# Fitting a minibinder to a charged site on a MarR-type protein

A surface rich in long, charged side chains is hard to bind. Water already solvates those groups well, so a binder must repay the cost of covering them with well-placed charges, hydrogen bonds and close packing. The target here, an HTH marR-type domain-containing protein, poses this problem with a largely helical site where arginines and lysines mingle with acidic residues and a short nonpolar loop.

Target sequence: MLLCSVEIAILVANVTINRYATPMNDQFDLNGFMPYMLNRAAEGTSKGFQRHYADRYGMLRTEWRVLFHLGRYGDLTAKEICHRASLHKTKVSRAVAALEARRFLTRTTLETDRRHEVLSLTRGGQSAFKDLIGEAQRYHTRLMEPFSTDERATIRKFLDMMASQPR

Starting minibinder, 85 residues: QVMTLKELLKKFAKKHGLSEEQKIDAIAIALDFLEDNDFDEENEEEIIARFERILEARARNGEFKFNEDGFDDEELELIRAFLRQ

This is the structural model for those sequences.
Amino acid sequence: MLLCSVEIAILVANVTINRYATPMNDQFDLNGFMPYMLNRAAEGTSKGFQRHYADRYGMLRTEWRVLFHLGRYGDLTAKEICHRASLHKTKVSRAVAALEARRFLTRTTLETDRRHEVLSLTRGGQSAFKDLIGEAQRYHTRLMEPFSTDERATIRKFLDMMASQPR
Amino acid sequence: QVMTLKELLKKFAKKHGLSEEQKIDAIAIALDFLEDNDFDEENEEEIIARFERILEARARNGEFKFNEDGFDDEELELIRAFLRQ
């Protein structure tokens, strides 16, 4: 079976080939199945934020996630980012290279850290992080605006419980 | 109404004179972008424009460079096969 980039490109041009398009046409109704509901919600809300990092900074989602982790947690190795963000190492490696080329991060070698390279945000990377966090907070506020204080507490409790489920 | 991703990338690579290794990087960006976005008829123009803005910004800044650590062998073979077509 040929799984080449041309086949992927054609499928995406007509129908998304990502994880969701086909199950929507299955006669088995999954609309009430919690994992499908959560996935759809995550994708819908993520689209609303994407333009802030993609249009303003030309960043991919993984690049934003790497930037976020460095801004939020300070200097990290690529391995620590893979672990914290549950991202594959090749994806993180590409994202780090892109952010480095954009001059948003630098690499330094820490001899005390067993020769692992530590990634640090530059002044430009910190500025982009602060800008995007501000946008994320405003986006979150708008997203949650239709809900009362009690409803927001229930939603948070629900999501925390779902995120704690065993793998 | 729908231009294939390959047609768009070929046009872009020609416009900016990308080397073979830079083409590999551009394809990887496209694949990662496709994972980030769901196409449908209502948002296609916006998504294509976003993709083109990302590519143009990277070309302008010289951000196309091959990074072997960003690919496994299977992924590289798939991308190289794509380029040979």

All structures and binding effects described here come from computation, not experiment. Each round mutates the baseline, the best design so far, and is judged against it. Mutations always refer to the binder.

## Round 1: K65N

Binder K65 lies in a loop and has no lasting contact with the target. The mutation is predicted to be neutral, so the starting design remains the baseline. The binder shifts and the asparagine only grazes target A101, which suggests that neither side chain contributes much here.

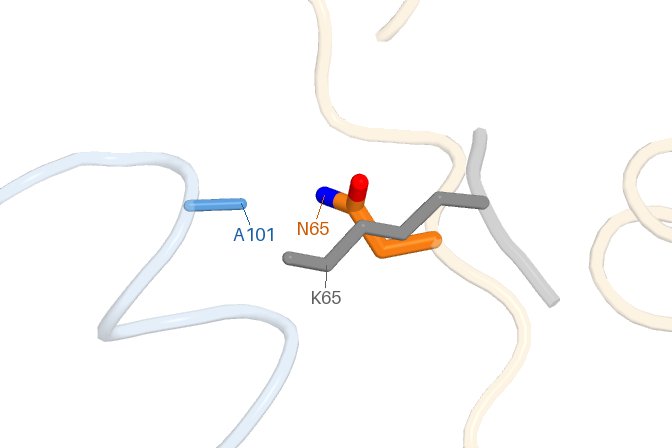
K65N is shown near target A101, with the old side chain in gray, the new one in orange and the target in blue. Only one of the repeated predictions is pictured each time, with dashes for its possible hydrogen bonds; some don't hold up in repeat predictions, and the text doesn't count them.

## Round 2: A57H/E63A

Binder A57, in helix 3, makes no stable target contact. The binder's loop residue E63 rests against target A101 and R102, forming a salt bridge with the arginine.

The pair is predicted to be beneficial and is carried forward. The histidine hydrogen-bonds to the backbone of target D55 and R56 and lies against target Y57 and G58, while binder A63 touches only target A101. The histidine's reach may outweigh the lost salt bridge, but the two effects cannot be separated.

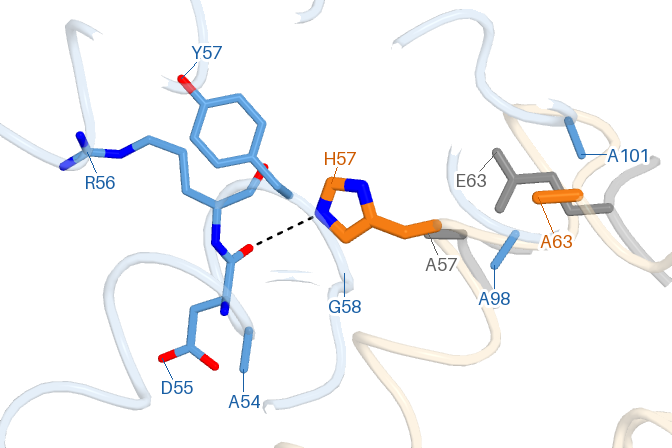
A57H/E63A is shown with target residues including D55, R56, Y57, G58 and A101.

## Round 3: G70M

Binder G70, in a loop, hydrogen-bonds through its backbone to target R94. With methionine here, predicted affinity increases, and G70M joins the baseline.

The backbone bond survives, and the new side chain settles against target S93 and R94. Flexible, nonpolar methionine plausibly suits the hydrocarbon stretch of an arginine. The binder also moves, giving up some contacts while its E75 gains a hydrogen bond to target T90.

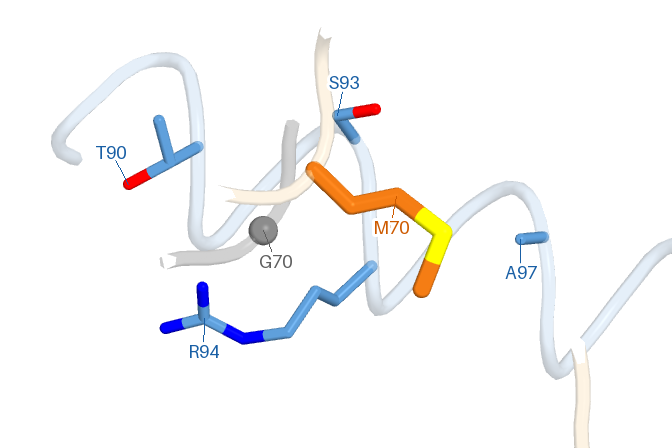
G70M is shown with target T90, S93, R94 and A97.

## Round 4: R50Q/K65N

From helix 3, binder R50 lies along target Q50, R51 and A54, hydrogen-bonds to that glutamine and forms a salt bridge with target D55. Binder K65 still has no regular partner.

This variant scores far below the baseline and is dropped. The new glutamine keeps the hydrogen bond but loses target R51 and D55. Since K65N alone is predicted to be harmless in the starting design, the loss of arginine's length and charge is the likelier cause.

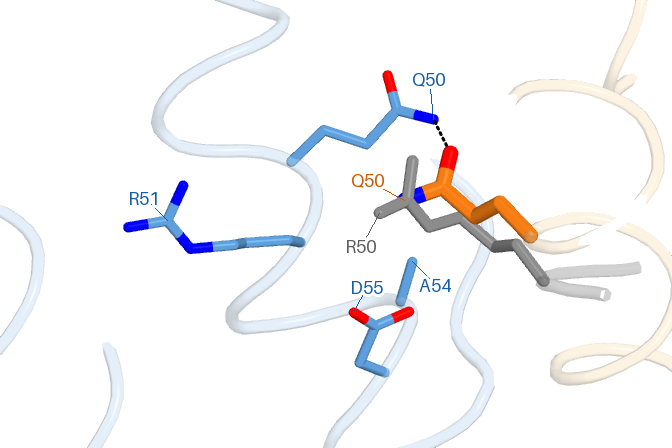
R50Q is shown with target Q50, R51, A54 and D55.

## Round 5: D32Q/F39W

Binder D32, in helix 2, forms a salt bridge with target R94, whereas the binder's loop residue F39 has no persistent contact in this baseline.

Predicted affinity decreases sharply, and neither mutation is kept. The glutamine hydrogen-bonds to target R94 and touches target L60, while the tryptophan finds no stable partner. A neutral amide may be a poor substitute for a carboxylate beside arginine, though the bulky tryptophan could also act indirectly.

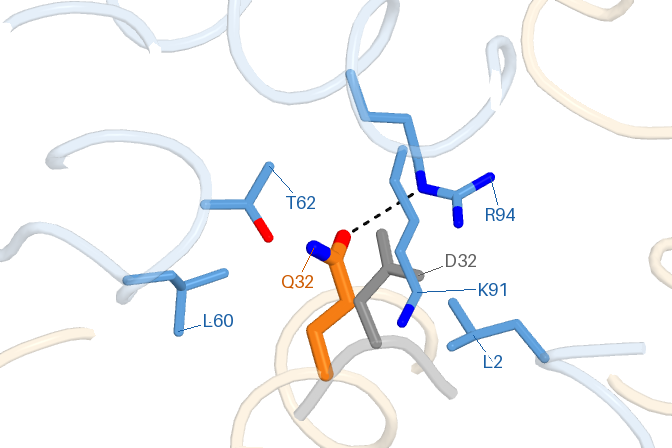
D32Q is shown with target residues including L60, K91 and R94.

## Round 6: N43Y/E75A

Binder N43, in helix 3, just brushes target K47. From helix 4, binder E75 makes a hydrogen bond to target T90 and a salt bridge to target R94.

The combination is predicted to be harmful, so the baseline stands. Neither new residue engages the target, and binder N37 loses its hydrogen bond to target Q50. Removing the acid beside target R94 is a plausible cause, although N43Y may share the responsibility.

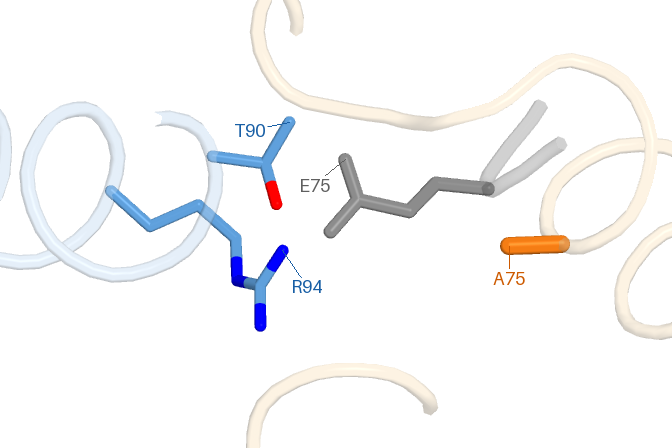
E75A is shown with target T90 and R94.

## Round 7: I27T/M70A

Binder I27, in helix 2, has no sustained target contact. Binder M70 covers target S93 and R94 and bonds to the latter through its backbone.

The variant is predicted to bind worse and is set aside. Alanine retains the same partners, so the contacts alone do not explain the result. It may cover less surface, or the polar threonine may disturb the binder's own packing.

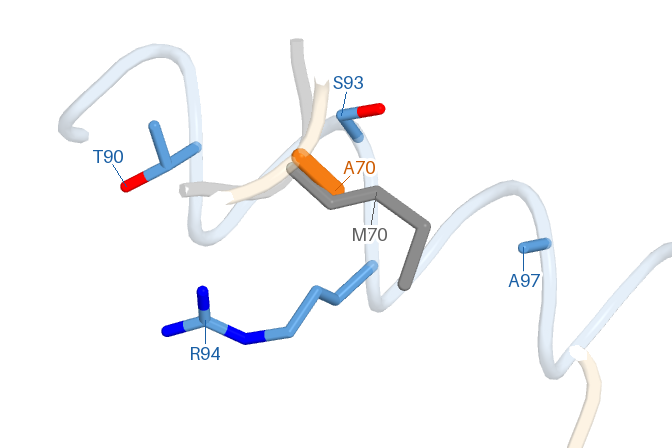
M70A is shown with target T90, S93, R94 and A97.

## Round 8: N61H/D72F

Both binder positions lie at the rim: N61 in helix 3 skims target A101 and R102, and D72 in a loop skims target H88 and T90.

Together the mutations are predicted to be deleterious, leaving the baseline unchanged. The histidine leans on target R102 and hydrogen-bonds to it, while the phenylalanine stays marginal. Binder E75 loses its hydrogen bond to target T90, so a local gain may be outweighed by costs elsewhere.

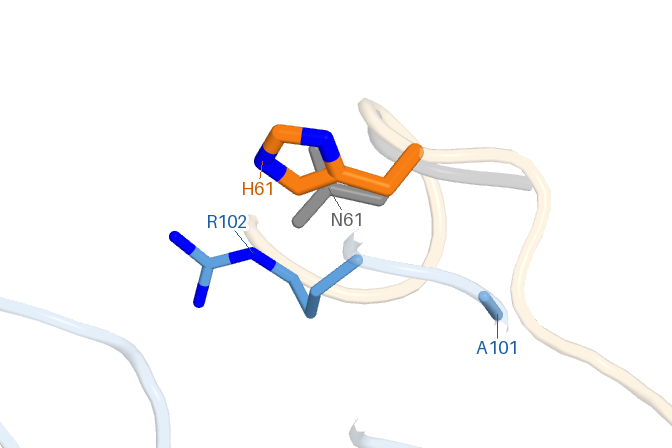
N61H is shown with target A101 and R102.

## Round 9: Q1G/N61D

Binder Q1, at the N-terminus, has no consistent target partner, and binder N61 makes only glancing contact with target A101 and R102.

This design scores above the baseline and replaces it. The aspartate sits against target R102 in a salt bridge, while the glycine stays unengaged. Charge pairing is an appealing explanation, though N61D is not tested alone. The binder also repositions: its E41 pairs with target K47, and its R50 loses the salt bridge to target D55.

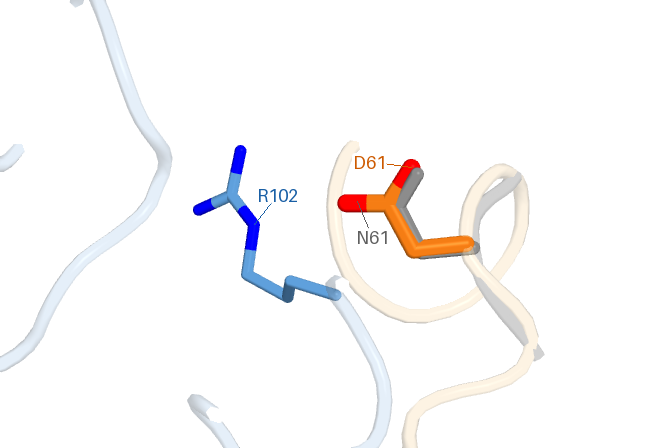
N61D is shown with target R102.

## Round 10: N37L/R50K

The binder's loop residue N37 hydrogen-bonds to target Q50, and binder R50 now rests on target Q50 and A54.

The pair is predicted to be strongly deleterious and is discarded. Leucine cannot replace the asparagine's bond and makes no stable contact. Lysine hydrogen-bonds to target Q50 but lacks the arginine's packing, and binder I29 slips off target L60. Positive charge alone may be insufficient at binder position 50, though N37L could equally be responsible.

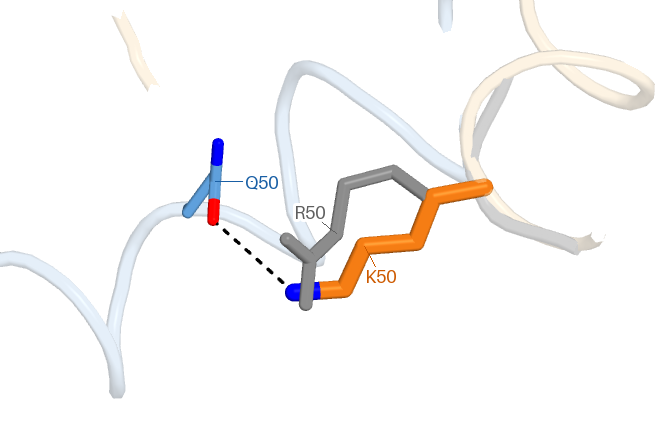
R50K is shown with target Q50, with the old binder superimposed on the new pose.

## Round 11: H57N/M70E

Binder H57 bonds to the backbone of target D55 and lies against target Y57 and G58. Binder M70 spans target S93, R94 and A97.

Predicted affinity decreases, so the baseline holds. The asparagine keeps only target G58. The glutamate preserves the backbone bond to target R94, but loses target A97 and forms no salt bridge despite the neighboring arginine. Reduced packing at either position could account for the decline.

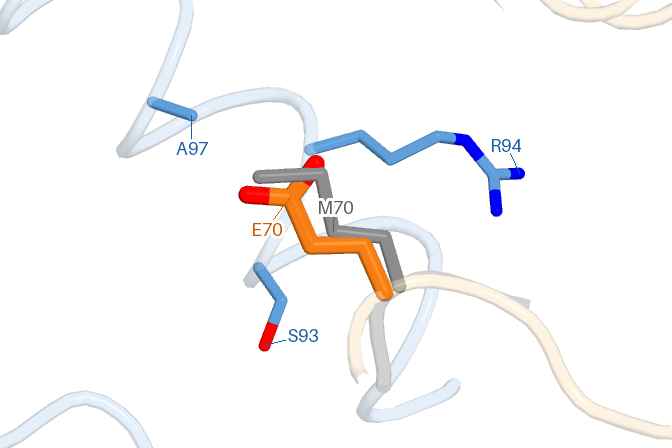
M70E is shown with target S93, R94 and A97.

## Round 12: F71Q

Binder F71, in a loop, presses against target R94. With glutamine in its place, the design is predicted to bind far worse, and phenylalanine stays.

The glutamine hardly reaches target T90 and R94, and binder E75 loses its bond to target T90 as the pose changes. This single mutation points to a need for packing at position 71, where an aromatic ring offers arginine a broad surface.

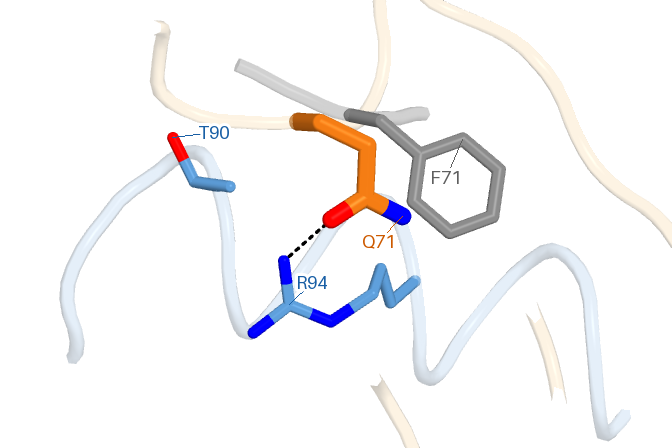
F71Q is shown with target T90 and R94.

## Round 13: D32G/E75S

Binder D32 and E75 both form salt bridges with target R94, and the glutamate also hydrogen-bonds to target T90.

The result scores far below the baseline and is not retained. Those interactions vanish: glycine merely grazes target L60, and serine has no lasting partner. Losing the acids around target R94 is a likely cause, consistent with rounds 5 and 6, and glycine may also destabilize helix 2.

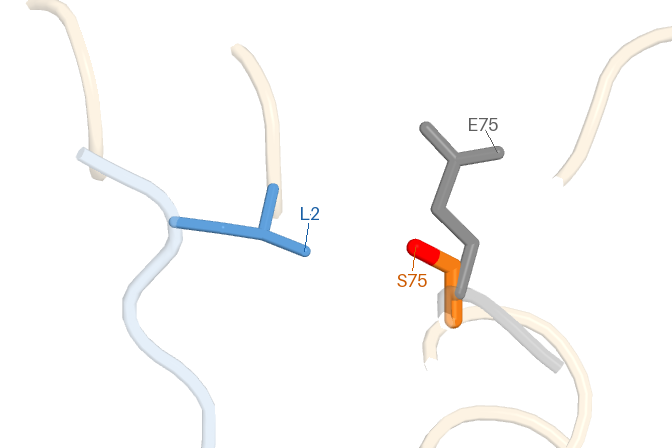
E75S is shown with target L2, with the old binder superimposed on the new pose.

## Round 14: A13I/R53N

Binder A13, in helix 1, has no regular contact with the target. Binder R53, in helix 3, lies against target D55 in a salt bridge.

These mutations are predicted to be helpful, and both enter the baseline. The asparagine hydrogen-bonds to the backbone of target A54 and D55. Binder R50 regains its salt bridge to target D55 and binder D69 bonds to target S93, although some other contacts lapse. The shorter side chain may leave room for binder R50, while the isoleucine, still without a target partner, might support the fold.

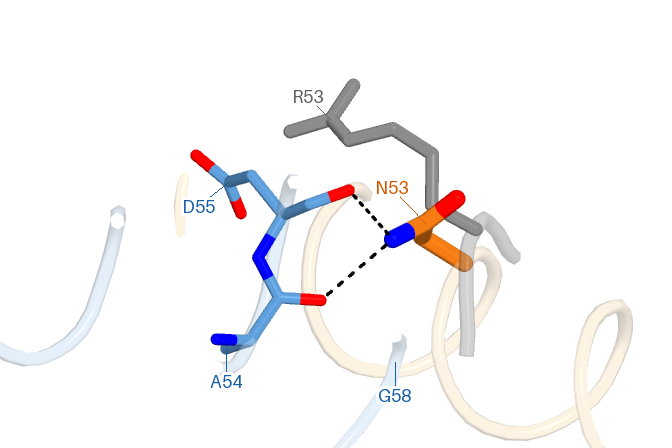
R53N is shown with target A54, D55 and G58.

## Round 15: F71L

Binder F71 still lies against target R94. Leucine here is predicted to be harmful and is not adopted.

It keeps contact with the arginine, but the binder shifts, parting its I29 from target L60 and breaking the bond from its D69 to target S93. Alongside the larger predicted penalty for glutamine on an earlier baseline, this suggests that nonpolar bulk helps and a flat aromatic ring fits better still.

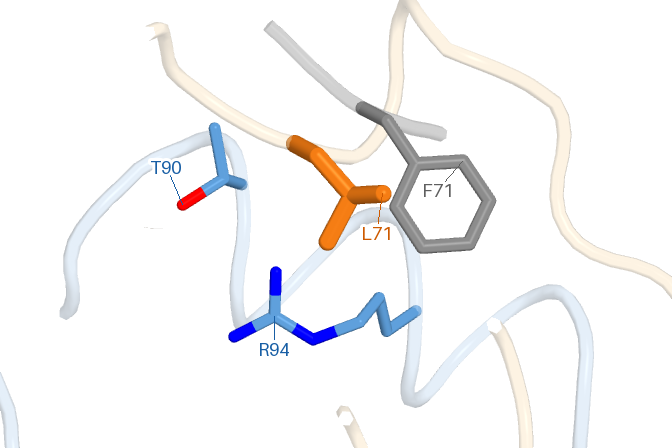
F71L is shown with target T90 and R94.

## The resulting design: Q1G/A13I/R53N/A57H/N61D/E63A/G70M

The best design is the one from round 14. It is predicted to bind far better than the start, and its interface is modelled with confidence.

Final sequence: GVMTLKELLKKFIKKHGLSEEQKIDAIAIALDFLEDNDFDEENEEEIIARFENILEHRARDGAFKFNEDMFDDEELELIRAFLRQ

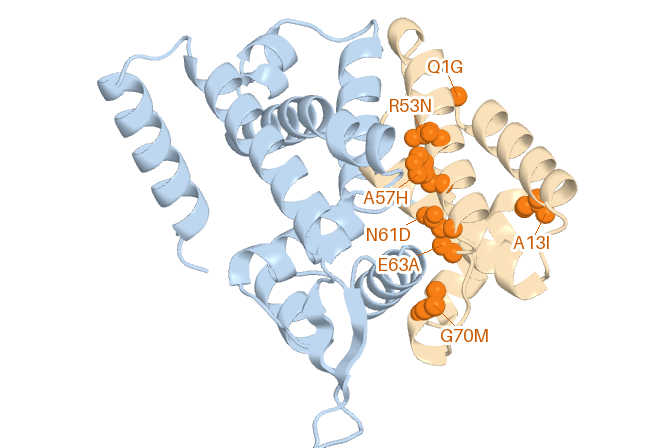
The final complex is shown with the target in pale blue, the binder in pale orange and the side chains that differ from the start as orange spheres.

## What this target wants from a binder

The predictions favor surrounding target R94 with both charge and packing: acids at binder positions 32 and 75, methionine at 70 and phenylalanine at 71. The evidence is cleanest for 70 and 71, which are each tested alone.

Along binder helix 3, the favored design has arginine at 50 reaching target Q50, A54 and D55, asparagine at 53 bonding to the target backbone, histidine at 57 against target Y57 and G58, and aspartate at 61 facing target R102. Nearby, binder N37 supplies a hydrogen bond to target Q50. These preferences come from paired mutations and are less certain. Binder I29 and F33 provide nonpolar cover for target L60 in the model, though neither is varied.

The predictions argue against designs that remove the acids around target R94, replace the ring at binder position 71, or shorten the side chains at 50, 57 and 70. They also caution against judging by salt bridges alone, since designs that trade one for backbone hydrogen bonds can be predicted to bind better.